The target is the DUF86 domain-containing protein from Collinsella.

Target sequence: MIARKSDGLRAQEVLEAIAETNERIKAFDITEDQFLHANDVRTRALADSLLMCALRVTEEAGKLSERSQRLHPEIEWRGIIGMRNYLAHDYGNVDRSVVWDAVTMEFPAPERACRQIVSESER

Starting minibinder sequence: MRAYSPRLQEAMRLFEEVRAYAIAFGHRERLRFITEQYDGLMAARDAGDNDETQNQAAFLLDMFRRLLIRLRREQ

Modelled complex:
Amino acid sequence: MIARKSDGLRAQEVLEAIAETNERIKAFDITEDQFLHANDVRTRALADSLLMCALRVTEEAGKLSERSQRLHPEIEWRGIIGMRNYLAHDYGNVDRSVVWDAVTMEFPAPERACRQIVSESER
Amino acid sequence: MRAYSPRLQEAMRLFEEVRAYAIAFGHRERLRFITEQYDGLMAARDAGDNDETQNQAAFLLDMFRRLLIRLRREQ
């Protein structure tokens, strides 16, 4: 893969992972309060599932080329890398509010950037 | 130690504010969690790992902002 096409493929992976998080939240029909506080096995499974999706998002987004990152200065790229490192760290429990905020509030901006990156790679 | 990293300074300031809320409202688990994250940031800074410090500061700044908003609403 040439470098520019590799960013397109990575951006597509980001979009797929984000879409998966949205699909899973909708399928579970869960509120923020339930996600943060319920302790049943179903909610724990959703939390683990969204964590894996968030790892995919931050891993692939953090690997986008320096050029792509410079073209999208509206994205806090260091924050994405920091988030990936937090999510991957195996000390203590990952705070569910961090996962929820990532998938519901943080991901729309890198989603928009990745849509542009994919569009440019198809030209 | 504020000369060259506005993100780091703001993250440190927000940590104290979130910590105060966590103590005041008895959020023991959350207090432990944010303290662990803050200690990791300070360790990276003390080790001189500038890239890691900036990555953690950028993430924690955003996380502390969101957590503070959430804690205020739970009042």

The structures and effects described here are computational predictions, and none has been tested in an experiment.

## Step 1: D62W

Asp62, on helix 3 of the binder, lay close to the like-charged Glu106 of the target. Compared with the starting design, D62W was predicted to enhance affinity. The tryptophan packed against target Met83, Val98, Asp101, Ala102 and Glu106 and hydrogen-bonded to Glu106, while binder Arg66 moved its salt bridge from Glu106 to Asp101. The gain probably came from relieving charge repulsion and covering a partly nonpolar patch with a large ring. D62W was carried forward.

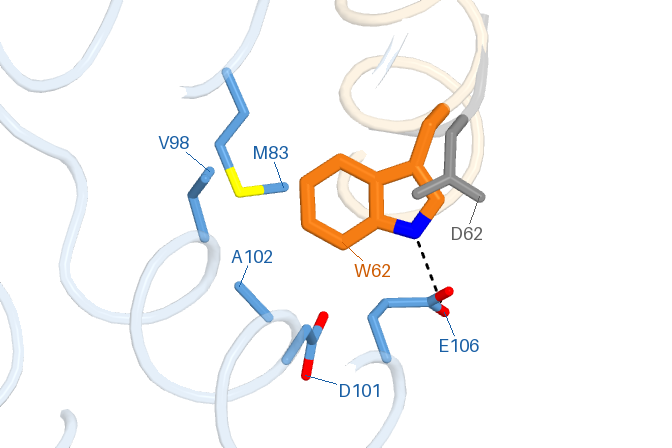
D62W with target Met83, Val98, Asp101, Ala102 and Glu106, showing the old side chain in gray, the new one in orange and the target residues in blue. In every panel, a dashed line is a polar contact in that particular model; some don't hold up in repeat predictions, and the text doesn't count them.

## Step 2: Q37F

Gln37, on binder helix 2, rested against target Tyr86 and hydrogen-bonded to Asp90. After Q37F, predicted binding held steady. The phenylalanine touched target Tyr86 and His89 but could not make the hydrogen bond, so the added packing may simply have offset a lost polar contact. The substitution was not kept.

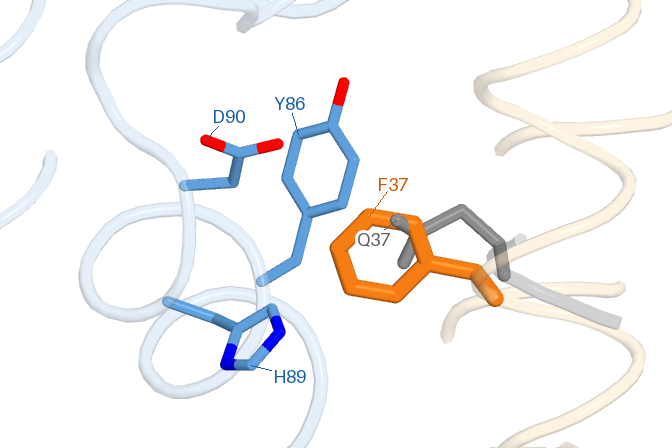
Q37F beside target Tyr86, His89 and Asp90.

## Step 3: Q56N

Gln56, on binder helix 3, had no lasting contact with the target. In computed binding, Q56N left the binder on par with the best design so far. The shorter amide hydrogen-bonded to target Asn85, but such a bond may bring little when it merely replaces one with water. Gln56 was retained.

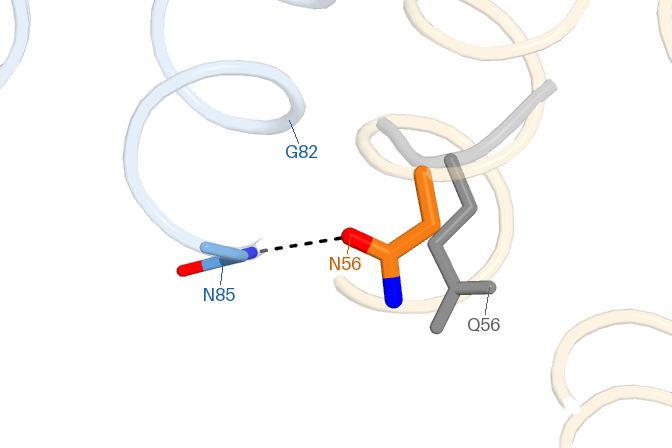
Q56N near target Gly82 and Asn85.

## Step 4: R70T

Arg70, toward the end of binder helix 3, formed salt bridges with target Glu32 and Asp101 and leaned on Ser97. With R70T, the binder was predicted to grip the target less well. Threonine made no persistent contact, presumably because a short, neutral side chain could neither reach the two carboxylates nor complement their charge. Arg70 stayed.

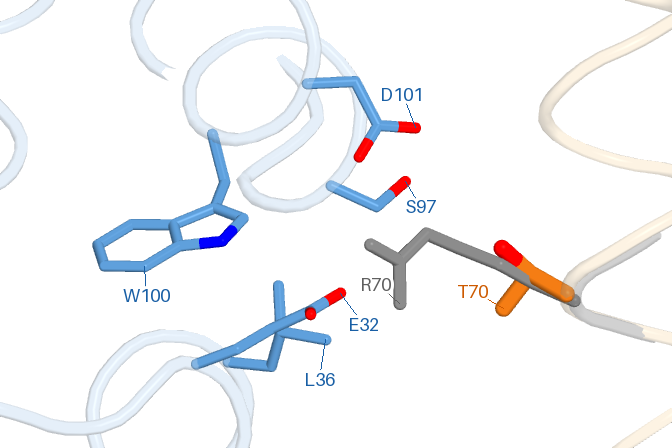
R70T with target Glu32, Leu36, Ser97, Trp100 and Asp101.

## Step 5: F59P

Phe59, within binder helix 3, lay against target Gly82, Met83 and Tyr86. Judged against the best design so far, the F59P variant's modelled hold was far looser. The binder could no longer be placed reliably on the target, so no new contacts could be assigned. Proline removes the aromatic surface and also lacks the backbone NH that a helix needs, and either loss could have been responsible. The substitution was discarded.

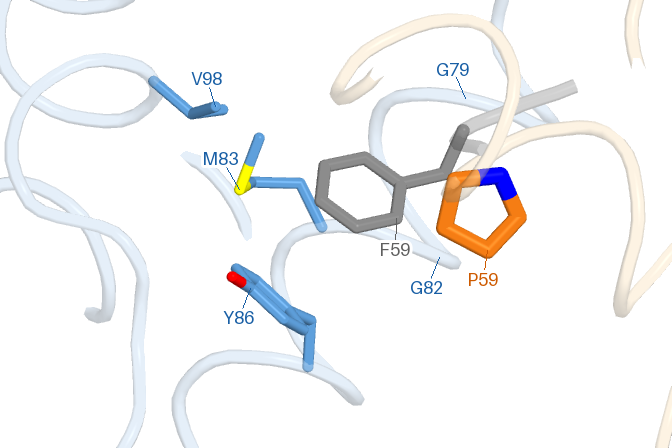
F59P with target Gly79, Gly82, Met83, Tyr86 and Val98.

## Step 6: N55D/W62F

Binder Asn55 hydrogen-bonded to target Arg78 and packed against it and Ile81, while binder Trp62 covered the patch around target Ala102. With N55D/W62F, predicted binding stayed about where it was. Asp55 formed a salt bridge with Arg78, and Phe62 touched target Asp101, Ala102 and Glu106 but not Met83 or Val98. A smaller ring may suffice at position 62, although the new salt bridge could have masked a loss. Neither substitution was adopted.

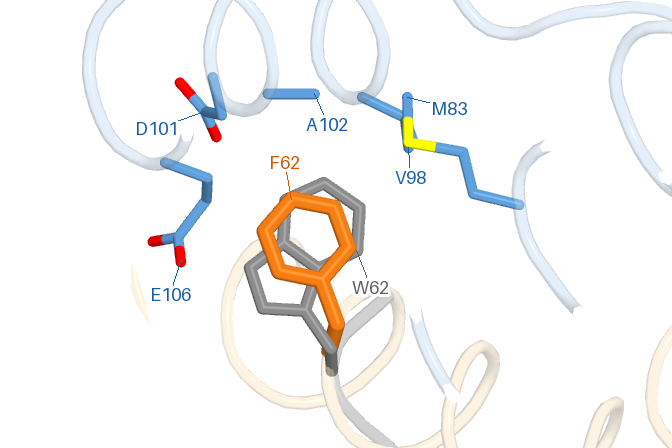
W62F among target Met83, Val98, Asp101, Ala102 and Glu106.

## Step 7: R7Y/N55Q

Arg7, on binder helix 1, formed a salt bridge with target Glu76 while lying near the like-charged Arg78, the hydrogen-bond partner of binder Asn55. Relative to the best design so far, R7Y/N55Q was predicted to reduce affinity. Tyr7 hydrogen-bonded to Glu76 and Arg78, Gln55 kept its packing but lost its hydrogen bond, and binder Asp51 lost its links to Arg78. Weaker charge pairing was a plausible cause, though the two substitutions could not be judged separately. Both were dropped.

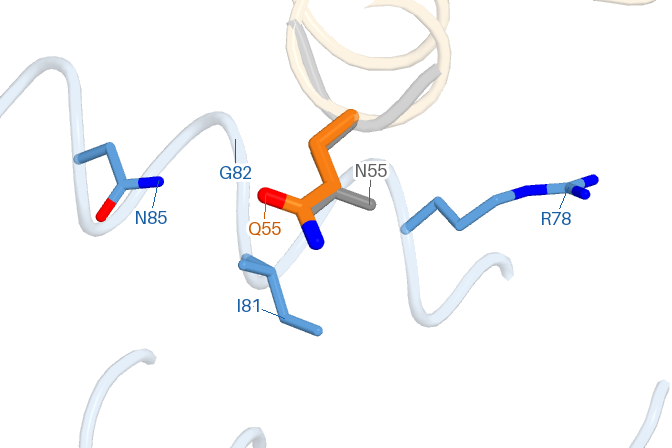
N55Q beside target Arg78, Ile81, Gly82 and Asn85.

## Step 8: D51L/E52R

Early in binder helix 3, Asp51 held target Arg78 through a salt bridge and a backbone hydrogen bond, and Glu52 hydrogen-bonded to target Asn85. Computed binding held up under D51L/E52R. Both new side chains only grazed those partners, but binder Gln54 and Gln56 gained hydrogen bonds to Arg78 and Asn85, respectively. These neighbors may have compensated for the lost contacts. The pair was not carried forward.

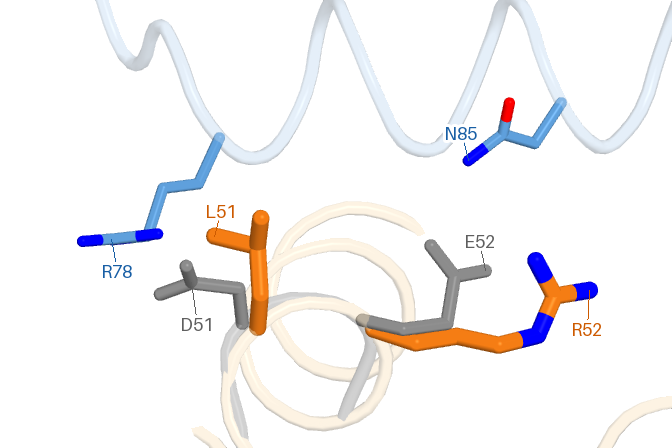
D51L/E52R with target Arg78 and Asn85.

## Step 9: R7K/A58K

Binder Arg7 paired with target Glu76, and the small Ala58 of binder helix 3 sat against Glu76 and Arg78. In predicted binding, R7K/A58K made the binder inferior to the best design so far. Lys7 lost steady contact with the target, while Lys58 took over the salt bridge to Glu76. Together with step 7, this suggested that Arg7 is hard to replace, but it was never changed alone, and added bulk at position 58 may also have had a cost. The pair was rejected.

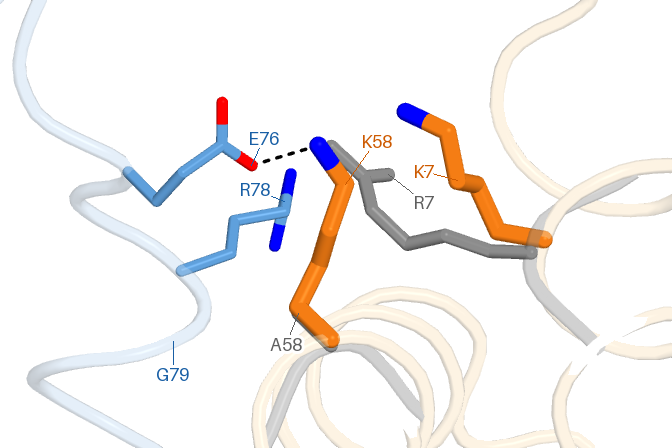
R7K/A58K near target Glu76, Arg78 and Gly79.

## Step 10: R66K

Arg66, on binder helix 3, formed a salt bridge with target Asp101 and lay along Met105. With R66K, the binder was expected to grip the target about as well as before. The lysine paired with target Glu106 instead, apparently exchanging one acidic partner for a comparable one. Arg66 was left in place.

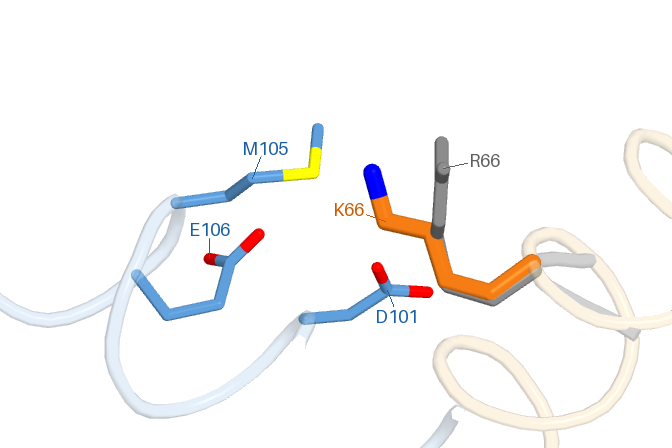
R66K with target Asp101, Met105 and Glu106.

## Step 11: R30I/D51N

Arg30, on binder helix 2, made a salt bridge with target Asp95, as binder Asp51 did with target Arg78. Against the best design so far, the R30I/D51N variant's predicted hold was neither firmer nor looser. Ile30 made no regular contact, whereas Asn51 still hydrogen-bonded to Arg78. Both salt bridges disappeared without evident cost, which suggested that neither was essential. The substitutions were not kept.

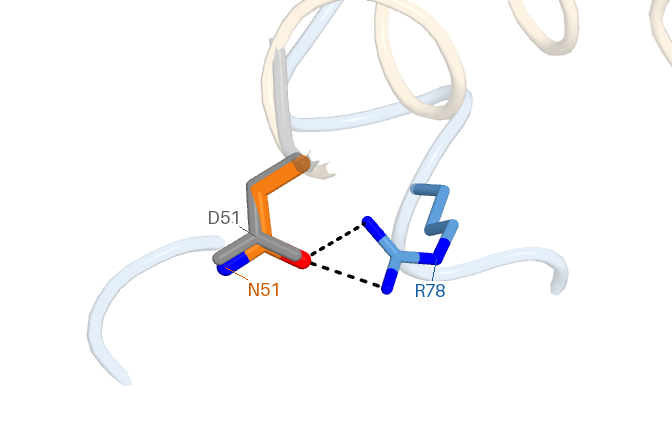
D51N beside target Arg78.

## Step 12: W62R/R66D

Binder Trp62 spanned target residues including Met83, Val98 and Glu106, and one helical turn away Arg66 paired with target Asp101. When it came to W62R/R66D, predicted binding got worse. Arg62 formed a salt bridge with Glu106 but gave up the rest of the ring's packing, and Asp66 brought a negative charge close to Asp101 and Glu106. Lost nonpolar contact and new repulsion may both have contributed. Neither substitution was retained.

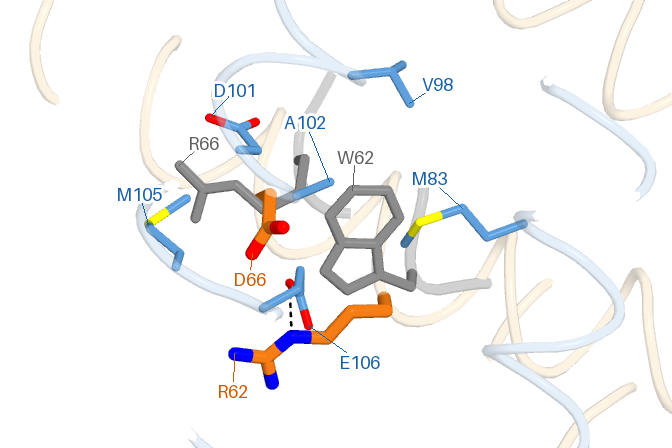
W62R/R66D with target Met83, Val98, Asp101, Ala102, Met105 and Glu106.

## Step 13: E36D/R66Q

Glu36, on binder helix 2, only brushed target Asn93, while binder Arg66 engaged target Asp101 and Met105. E36D/R66Q left the binder level with the best design so far in modelled affinity. Asp36 had no stable contact, and Gln66 scarcely reached Asp101 and Met105. A positive charge at position 66 therefore seemed dispensable, even beside this acidic surface. The pair was set aside.

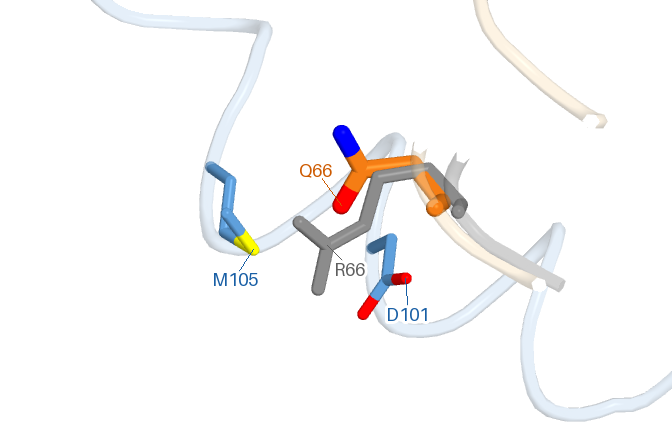
R66Q near target Asp101 and Met105.

## Step 14: Q37K/R70N

Binder Gln37 contacted target Tyr86 and Asp90, and binder Arg70 bridged target Glu32 and Asp101. With Q37K/R70N, the binder's computed grip weakened. Lys37 gained a salt bridge to Asp90 but no longer packed against Tyr86, and Asn70 offered only a hydrogen bond to Asp101. Given step 4, loss of the arginine was the likelier cause. Both substitutions were discarded.

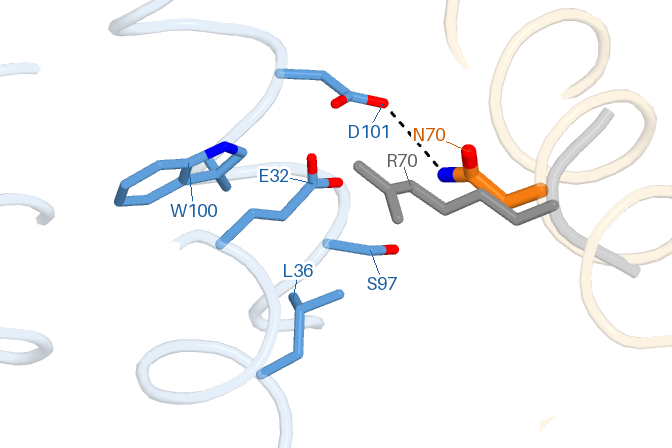
R70N with target Glu32, Leu36, Ser97, Trp100 and Asp101.

## Step 15: L67F/R70Y

Leu67, on binder helix 3, lightly touched target Asp95, Ser97 and Val98, a turn away from binder Arg70 and its salt bridges. Judged against the best design so far, the L67F/R70Y variant's predicted hold was looser. Phe67 packed against Asp95 and Val98, and Tyr70 lay on target Ser97 and hydrogen-bonded to Asp101, but it did not engage Glu32. Aromatic packing apparently did not make up for the arginine's charge pairing, and the variant was dropped.

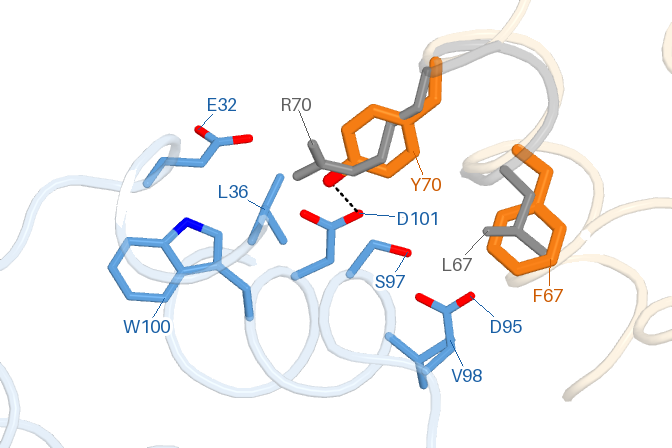
L67F/R70Y with target Glu32, Asp95, Ser97, Val98, Asp101 and their neighbors.

## Step 16: F33N/N55A

Phe33, on binder helix 2, rested against target Tyr86 and Asp95, while binder Asn55 contacted target Arg78 and Ile81. Compared with the best design so far, F33N/N55A was predicted to enhance affinity. Asn33 hydrogen-bonded to Tyr86 and to the backbone of Asn93 in a target loop, and Ala55 kept the contact with Ile81. Elsewhere on the binder, Gln54 gained a hydrogen bond to Arg78 as Asp51 lost its backbone bond to that residue, and Met63 settled against Tyr86.

A small amide may suit the polar loop better than a phenyl ring does, and alanine generally stabilizes a helix better than asparagine. Neither substitution was tried alone, so the credit could not be divided. Both were carried forward.

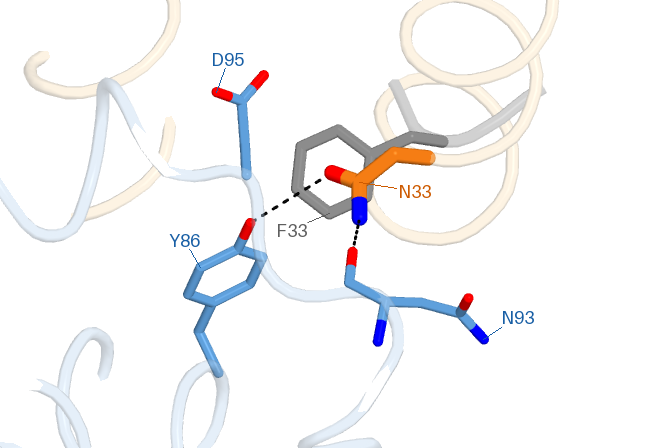
F33N beside target Tyr86, Asn93 and Asp95.

## What the target wants from a binder

The best design overall carried F33N/N55A/D62W and was predicted to bind better than the starting design, through a confidently modelled interface.

Final sequence: MRAYSPRLQEAMRLFEEVRAYAIAFGHRERLRNITEQYDGLMAARDAGDNDETQAQAAFLLWMFRRLLIRLRREQ

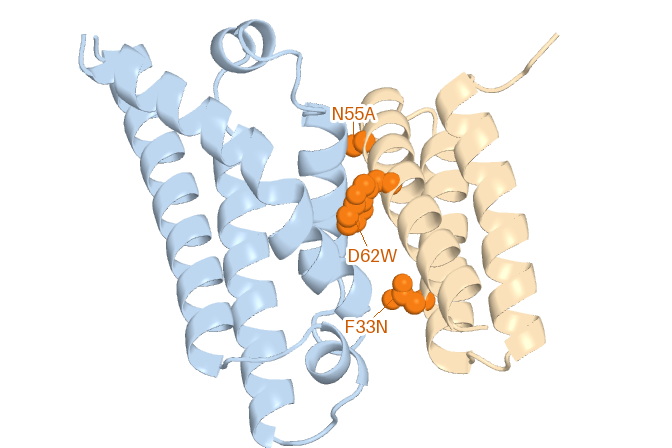
The final complex, with the target in pale blue, the binder in pale orange and the side chains changed by F33N/N55A/D62W as orange spheres.

The predictions favor an intact binder helix 3 with aromatic residues at its center: Phe59 against target Gly82, Met83 and Tyr86, and tryptophan, or possibly phenylalanine, at position 62 over the patch around target Ala102. They also favor an arginine on each side of this core, Arg70 facing target Glu32 and Asp101 and, less certainly, Arg7 facing target Glu76. Asparagine at binder position 33 and alanine at 55 are favored as a pair. Binder positions 30, 36, 37, 51, 52 and 56 appear more permissive, and position 66 accepts lysine or glutamine.

The predictions weigh most heavily against proline at binder position 59. They also disfavor a neutral replacement for Arg70 and aspartate at position 62. The evidence against arginine at 62, aspartate at 66 and lysine at 58 is weaker, because each appeared only alongside another substitution.